Side chain substitutions in a nanobody designed against a phosphonate metabolism protein

The target was a phosphonate metabolism protein from Hyphomicrobiales, with the sequence: MRHALYFTPEPDDALTRAAQSWLGRSAFAVETVASPAPAGFTTDEFRRVTGEPRRYGFHATLVAPFRPREGLSREALTDAADSFAQRCAPFTIPALAITRIGGFFALTPTESDRVAALASAAVDHFNDLRAPLAAADIERRRPDRLSERQRAYLDRYGYPYVKEEFRFHMTLTGSLEPEVATRIEPALQNHFAPLLARPVRVGSVALFVEPEPGADFTVLSTHRFGIAEARKSA

The starting nanobody, numbered sequentially and not by an antibody scheme, was: EVQLVESGGGLVQAGGSLRLSCAASGSISRFGLERWYRQAPGKQRELVASINRDGFKSYVDSVKGRFTISRDNAENTLYLQMNSLKPEDTAVYYCWDFGISSPRGVYWGQGTQVTVSS

The predicted pose of the binder on its target:
């Protein structure tokens, strides 16, 4: 059983609904979500394109999936998330862009300083709540392919892409062959274009749970930021 | 040791209603992720309804609008109100809770039979 701390917009947010209809799943809900394949794709092909991110739901990683420390109660974990959120103030990401990262597409922020600071603080807050990685988990991360800093972070935090290695992104596809990536990119632009120019409010974090190995991640709880946002000057 | 006990099942005519209860004992928290599942004869166990810590409720399409999941934290009890019952709702109903304070992590109830006659 693993937990993660993610950013995900509210269930009724237009971005959330657009992402759910793209992925074919809500991390909040169990009912089916209609996900019509874009022109030029069969239903089966589109399900494969979106299969990996569908398992996690629409999210940005702040703290990667971890096993809680032995004996940690469910309330202790949610209390820790509440405590973290109480010290945070809401902010906005001015805009998102569709970006190809290696073989997959994600939404990435036009400004990343505030989201990186949030993720760094979250990793520090949650590090003592996680169980140590097993040797097999370390081997799956291929430490021979990681930089010295990434290996140090893997050892210290159980995940290599934290702190200076952190890159905020909200994944929309699995890893794609170049031909498929060329074909899906116009569909991504068409589906998300009305939302990309709109600011994204970051005013909460969510605990997600994978209740059994290989199960879909589901929102356990949402934790609203407790520090009031500064008002704009007139 | 944590035990989940379902009750409220029975025989009912189509169009009728039943209210299932799931009582929990031990140290299990009812503020977490909780679900109802059902298993009809010869079929795989299927998810019916879910409620998370925030109280966000969701339902499989076949029961949406007819079933309501709820919980009472003071009584440490999960409920499923089932209205407008159909013969295809006939199944053993199980409550489910994931619990992080136990080595097992996931708790199942024993099940309660619901039979809907035409």
């Amino acid at each position: 059983m693993r937990h993660a701390l993610y950013f995900t917009p509210e269930p009724d947010d237009a971005l959330t609904r657009a992402a759910q209809s793209w992925l074919g799943r809500s991390a909040f809900a169990v009912e089916t979500v209609a996900s019509p394949a874009p022109a030029g794709f069969t239903t089966d092909e589109f399900r494969r394109v979106t299969g990996e991110p569908r398992r996690y739901g629409f999210h940005a990683t702040l703290v990667a999936p971890f096993r809680p420390r032995e004996g940690l109660s469910r309330e202790a974990l949610t209390d820790a998330a509440d405590s973290f959120a109480q010290r945070c103030a809401p902010f906005t990401i001015p805009a998102l862009a569709i970006t190809r990262i290696g073989g997959f597409f994600a939404l990435t922020p036009t400004e990343s300083d505030r989201v990186a600071a949030l993720a760094s603080a979250a990793v520090d807050h949650f590090n003592d709540l996680r169980a140590p990685l097993a040797a097999a988990d370390i081997e799956r991360r291929r430490p021979d392919r990681l930089s010295e800093r990434q290996r140090a972070y893997l050892d210290r935090y159980g995940y290599p892409y934290v702190k200076e290695e952190f890159r905020f992104h909200m994944t929309l596809t699995g890893s794609l062959e170049p031909e498929v990536a060329t074909r899906i990119e116009p569909a991504l632009q068409n589906h998300f274009a009305p939302l990309l120019a709109r600011p994204v409010r970051v005013g909460s974090v969510a605990l997600f749970v994978e209740p059994e190995p290989g199960a879909d991640f589901t929102v356990l709880s949402t934790h609203r930021f407790g520090i009031a946002e500064a008002r704009k000057s007139a | 040791e944590v035990q989940l006990v379902e009750s409220g099942g029975g025989l009912v005519q189509a169009g009728g209603s039943l209210r299932l209860s799931c009582a929990a004992s031990g140290s299990i928290s009812r503020f977490g992720l909780e679900r109802w599942y059902r298993q009809a004869p010869g079929k795989q166990r299927e998810l019916v309804a879910s409620i998370n810590r925030d109280g966000f409720k969701s339902y499989v399409d076949s029961v949406k609008g007819r079933f309501t999941i709820s919980r009472d934290n003071a009584e440490n009890t999960l409920y499923l109100q089932m209205n407008s019952l159909k013969p295809e709702d006939t199944a053993v109903y199980y409550c489910w809770d994931f619990g992080i304070s136990s080595p097992r992590g996931v708790y199942w109830g024993q099940g309660t039979q619901v039979t809907v006659s035409s």

All structures and outcomes here came from computational prediction, not from an assay.

The first step made p.Gly32Ser in the binder's CDR1, and the predicted grip on the target was far looser than before. Gly32 had only grazed target Arg74 and Leu220, and the variant could not be placed reliably. The loop may have needed glycine's small size or backbone freedom. The starting design was kept.

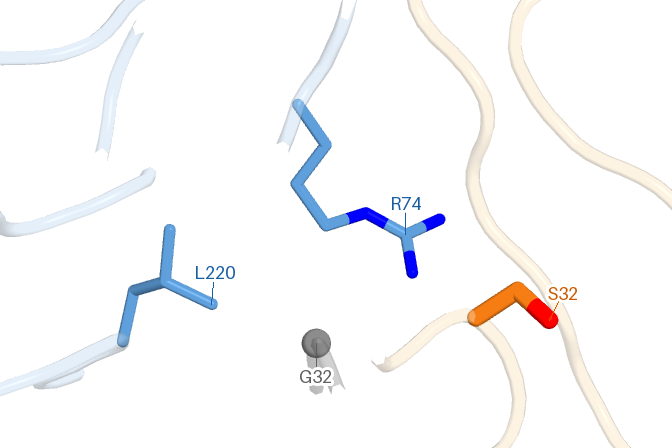
The p.Gly32Ser variant overlaid on the earlier pose, with the old residue gray, the new one orange, and target Arg74 and Leu220 blue. Dashes in these pictures mark polar contacts in a single prediction; the text follows the consensus of the predictions, so the two can differ.

The next step paired p.Asn52Phe in CDR2 with p.Val106His in CDR3. The computed verdict was a badly impaired binder with no dependable pose. Binder Asn52 had hydrogen-bonded to the backbone of target Val219 and rested against Leu220, while binder Val106 had skimmed target Met1, Pro211 and Glu212. A phenyl ring cannot make that hydrogen bond, though either substitution could have been responsible. Both were dropped.

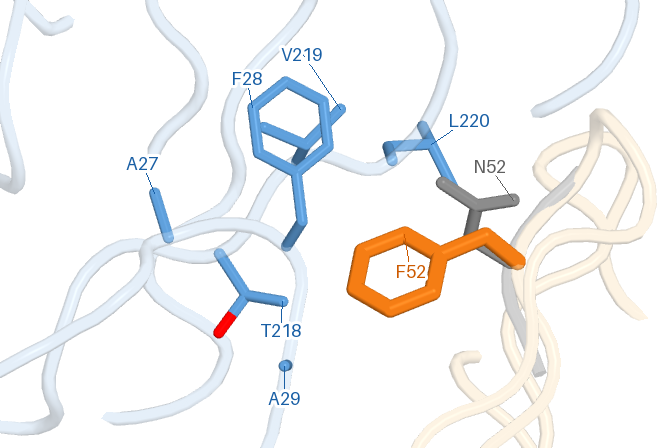
The p.Asn52Phe substitution on the earlier pose, near target Thr218, Val219 and Leu220.

Given p.Ile100Phe in CDR3, the nanobody was expected to bind far worse. Ile100 had lain against target His3, Ser73 and Arg74. No clear binding mode remained, perhaps because a rigid ring did not fit where the branched chain had.

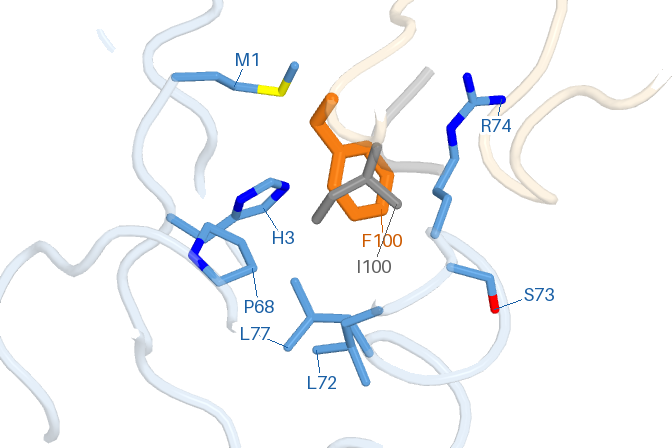
The p.Ile100Phe substitution on the earlier pose, near target His3, Ser73 and Arg74.

Against the best design so far, still the starting one, a variant with p.Arg35Tyr in CDR1 and p.Phe56Leu in CDR2 was predicted to bind much more weakly. Binder Arg35 had hydrogen-bonded to target Thr218, and binder Phe56 had covered target Pro11, Phe28 and Ala29. Leucine offers that nonpolar patch less surface, but the new pose was uncertain and the two effects could not be separated.

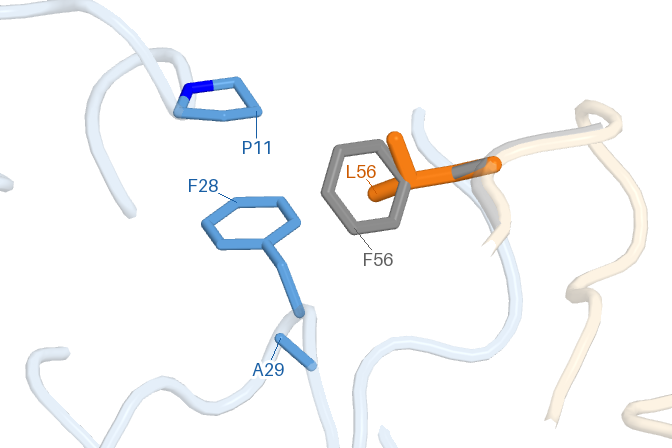
The p.Phe56Leu substitution with target Pro11, Phe28 and Ala29.

With p.Gly99Phe in CDR3, the modelled grip was far looser. Gly99 had made only slight contact with target Arg74, and the variant found no convincing position. A bulky ring plausibly crowded or reshaped the loop carrying binder Phe98 and Ile100.

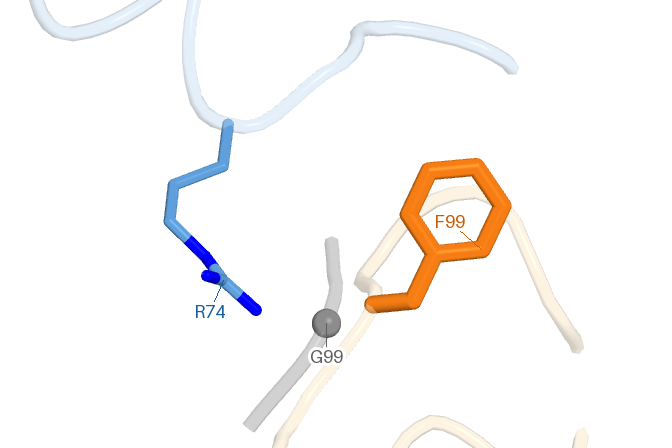
The p.Gly99Phe substitution on the earlier pose, beside target Arg74.

For p.Trp96Leu, also in CDR3, the predicted verdict was severely impaired binding. Trp96 had leaned on target Pro211, whereas the leucine variant's placement was unresolved. Proline rings sit well against aromatic faces, which leucine probably could not imitate.

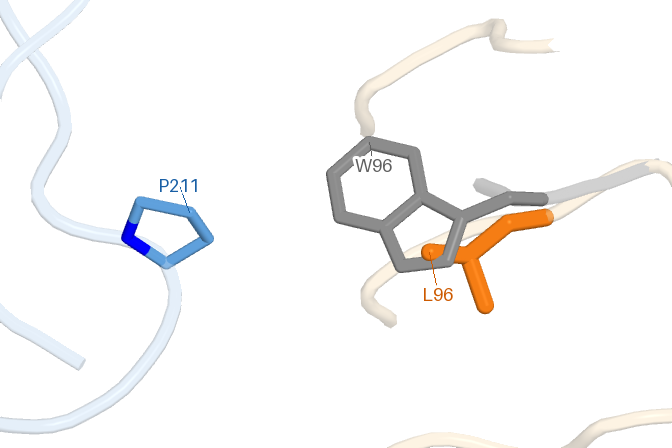
The p.Trp96Leu substitution on the earlier pose, beside target Pro211.

Once given p.Ser101Met in CDR3, the binder was expected to hold the target far less well. Ser101 had sat against target Ser73, and no trustworthy arrangement emerged with methionine. That lone contact did not explain so large a loss.

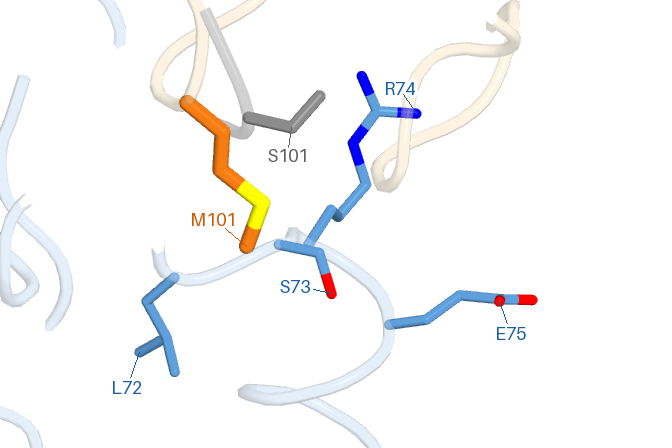
The p.Ser101Met substitution on the earlier pose, with target Leu72, Ser73, Arg74 and Glu75.

Compared with the best design so far, p.Ser58Asp in CDR2 plus p.Gly105Leu in CDR3 gave much weaker predicted binding and an uncertain pose. Binder Ser58 had touched target Ala29 and hydrogen-bonded to the backbone of Val30, while binder Gly105 had brushed target Met1. Either a charge beside the target backbone or bulk in place of glycine could have been the cause. The starting design still stood.

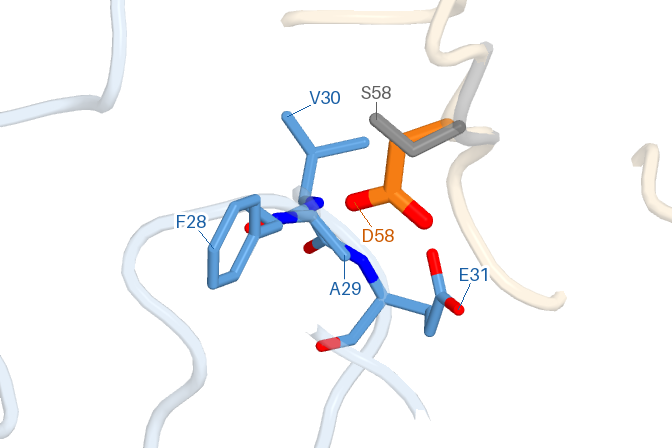
The p.Ser58Asp substitution on the earlier pose, with target Phe28, Ala29, Val30 and Glu31.

With p.Asp97Trp in CDR3, the predicted grip was tighter than before. Asp97 had formed a salt bridge with target Arg74, yet tryptophan made no lasting target contact. Elsewhere, binder Arg53 and Lys64 gained packing against target Leu220 and Glu31, respectively. Binder Phe98 lost its backbone hydrogen bond to target Arg74, and binder Ile100 left target Ser73. The benefit therefore seemed indirect, perhaps a resettling of the loops. This variant became the best design so far.

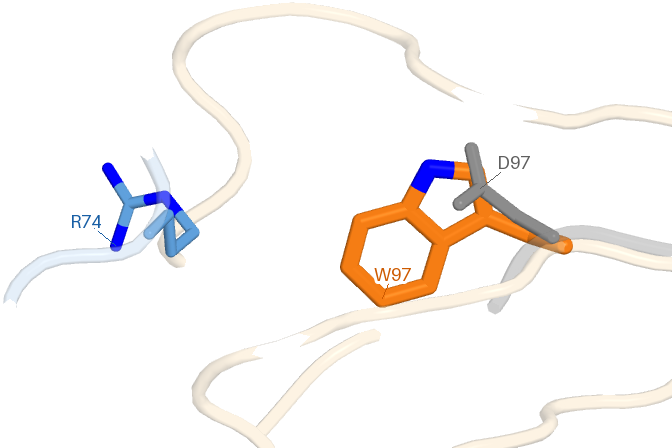
The p.Asp97Trp substitution with target Arg74.

On that background came p.Ser50Ile and p.Phe56Asp, both in CDR2. The computed verdict was a greatly impaired binder that could not be positioned with confidence. Binder Ser50 had just reached target Val30, and binder Phe56 had covered target Pro11, Phe28 and Ala29. A carboxylate suits that nonpolar patch poorly, although the larger isoleucine might also have contributed. Neither was kept.

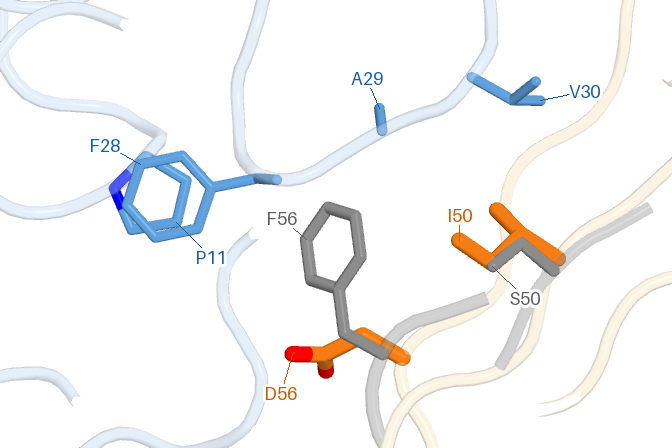
The p.Phe56Asp and p.Ser50Ile substitutions with target Pro11, Phe28, Ala29 and Val30.

Given p.Tyr59Gly in CDR2, the nanobody was predicted to bind far worse. Tyr59 had met target Val30 and Glu31 only lightly, yet without it no reliable complex emerged. It may have braced the segment that presented binder Phe56 and Ser58.

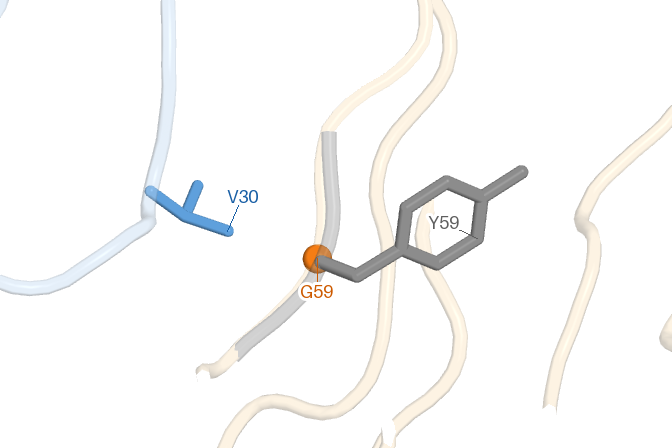
The p.Tyr59Gly substitution on the earlier pose, beside target Val30.

Set against the best design so far, a variant with p.Glu34Asn in CDR1 and the reversion p.Trp97Asp was predicted to bind more tightly. Neither residue at binder position 34 kept steady contact with the target, while Asp97 recovered its salt bridge to target Arg74. The backbone of binder Arg30 gained hydrogen bonds to target Arg74 and Glu75, and binder Asp61 gained one to the backbone of target Thr32. Both substitutions were carried forward. The result differed from the start only by Asn34, so the gain over the start belonged to that residue, possibly because removing a charge let CDR1 settle closer to the target.

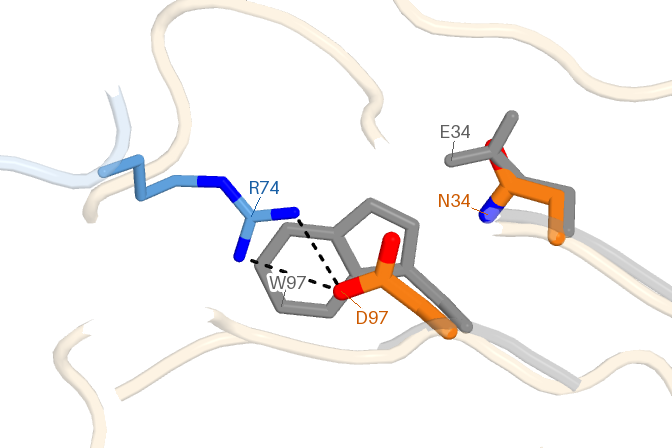
The p.Trp97Asp and p.Glu34Asn substitutions with target Arg74.

With p.Phe98Tyr and p.Ser101Leu in CDR3, the modelled grip was about as tight as before. Tyr98 kept phenylalanine's packing against target Met1, His3, Val209 and Pro211, and exchanged a backbone hydrogen bond to Arg74 for a hydrogen bond to His3. Binder Ser101 had by then been bonding to the backbone of target Leu72 and Ser73, whereas leucine nestled against target Pro68, Leu72, Arg74 and Leu77. Binder Arg30, Arg53 and Ile100 also lost contacts. Gains and losses apparently balanced, and the pair was not retained.

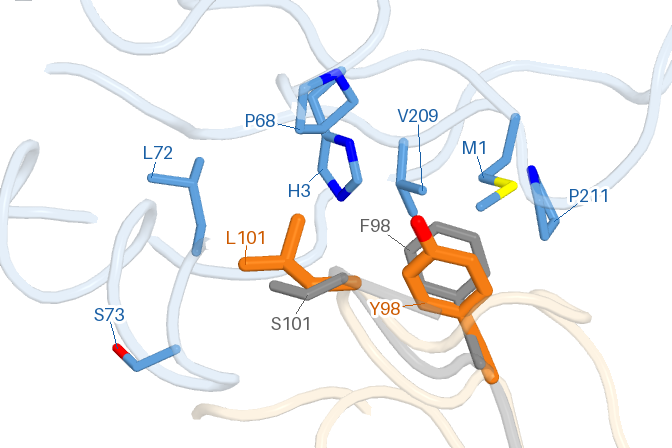
The p.Phe98Tyr and p.Ser101Leu substitutions with target Met1, His3, Pro68, Leu72, Ser73, Val209 and Pro211.

For p.Asp54Ser in CDR2, the predicted verdict was impaired binding. Serine preserved the hydrogen bond to the backbone of target Thr222 but lost aspartate's packing against Ser221. Hydrogen bonds from binder Arg30, Phe98 and Ser101 to target Glu75, Arg74 and Leu72, respectively, also disappeared. Aspartate's shape or charge may have helped seat the whole binder, and it stayed.

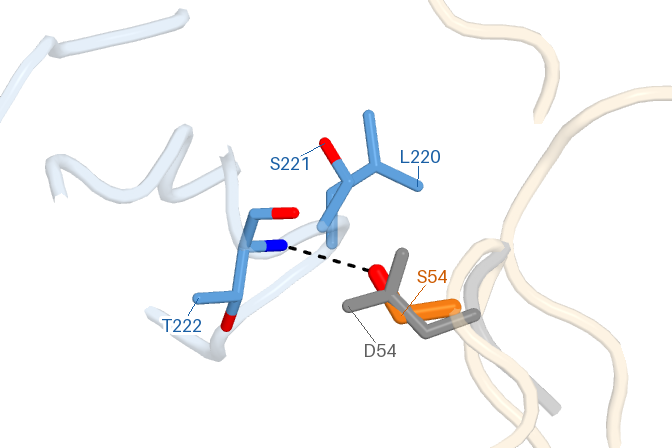
The p.Asp54Ser substitution with target Leu220, Ser221 and Thr222.

Given p.Ile28Phe in CDR1, the nanobody was expected to bind much as before. Both side chains lay against target Arg74, suggesting that either nonpolar shape would serve. Binder Arg30, Arg53 and Phe98 lost hydrogen bonds at no evident cost. Ile28 was retained.

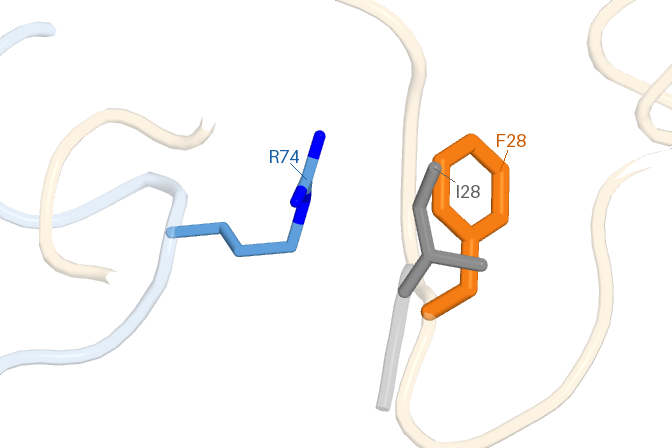
The p.Ile28Phe substitution with target Arg74.

Relative to the best design so far, p.Asp54His gave much weaker predicted binding. Like serine, histidine kept the bond to the backbone of target Thr222 and lost the packing against Ser221. This time the binder also shifted, breaking the hydrogen bonds from its Arg30 to target Arg74 and Glu75 and from its Arg53 to target Thr78. The larger ring probably could not occupy aspartate's place without moving the binder.

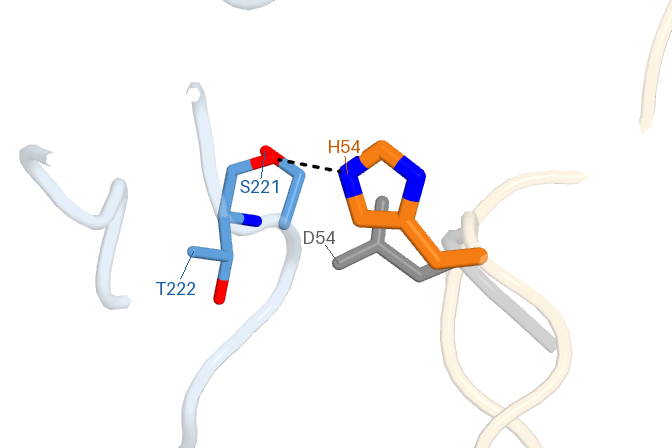
The p.Asp54His substitution with target Ser221 and Thr222.

With p.Ser29Arg and p.Arg30Tyr in CDR1, the computed grip was neither clearly tighter nor looser. Binder Ser29 had hydrogen-bonded to target Glu75, whereas arginine merely brushed target Arg74. Binder Tyr30 lacked the backbone bonds of Arg30 to those target residues, and binder Phe98 lost its own to Arg74. These bonds appeared dispensable, but the pair was not adopted.

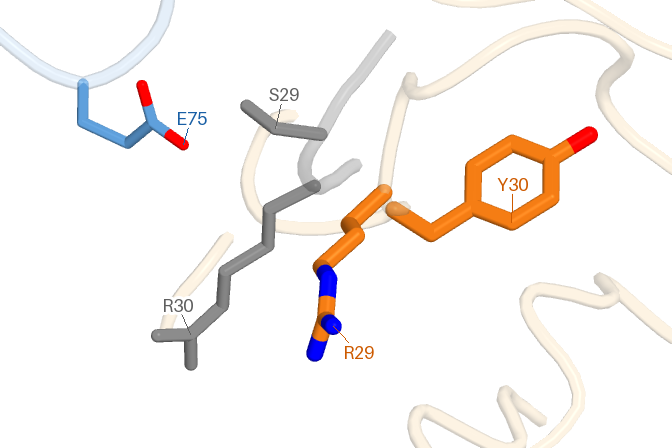
The p.Arg30Tyr and p.Ser29Arg substitutions with target Glu75.

The best design overall carried only p.Glu34Asn, had a confidently modelled interface, and was predicted to bind far better than the start. Its sequence was: EVQLVESGGGLVQAGGSLRLSCAASGSISRFGLNRWYRQAPGKQRELVASINRDGFKSYVDSVKGRFTISRDNAENTLYLQMNSLKPEDTAVYYCWDFGISSPRGVYWGQGTQVTVSS

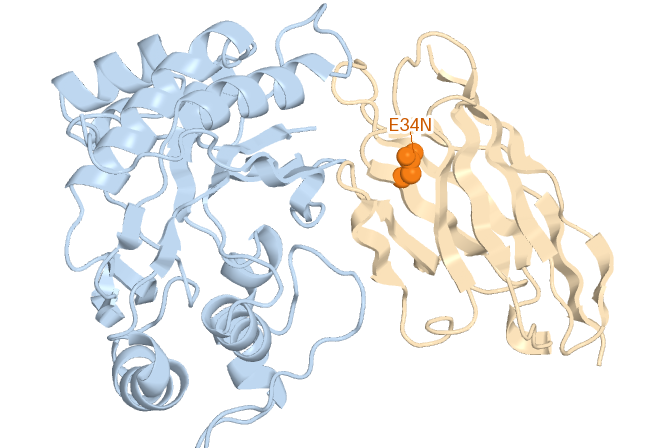
The whole final complex, with the target pale blue, the binder pale orange and the p.Glu34Asn side chain as orange spheres.

The predictions favored an interface carried mainly by CDR2 and CDR3. In CDR2, polar Asn52, Arg53 and Asp54 hydrogen-bonded along the target strand from Val219 to Thr222. Binder Phe56 supplied a ring for the patch at target Pro11, Phe28 and Ala29, with small, polar Ser58 nearby on the binder, although positions 52, 56 and 58 were only changed alongside others. Framework Asp61 and Lys64, never varied, added polar contacts to target Thr32 and Glu31.

In CDR3, the predictions favored tryptophan at 96 against target Pro211 and branched isoleucine at 100, and accepted either aromatic residue tried at 98. The salt bridge from binder Asp97 was optional, and positions 28 to 30 tolerated change. Away from direct contact, neutral asparagine was preferred to glutamate at binder position 34. The binder changes to avoid, by these predictions, were adding side chains at Gly32 or Gly99, trimming Tyr59 or Trp96, replacing Asp54, and placing phenylalanine at 100 or methionine at 101.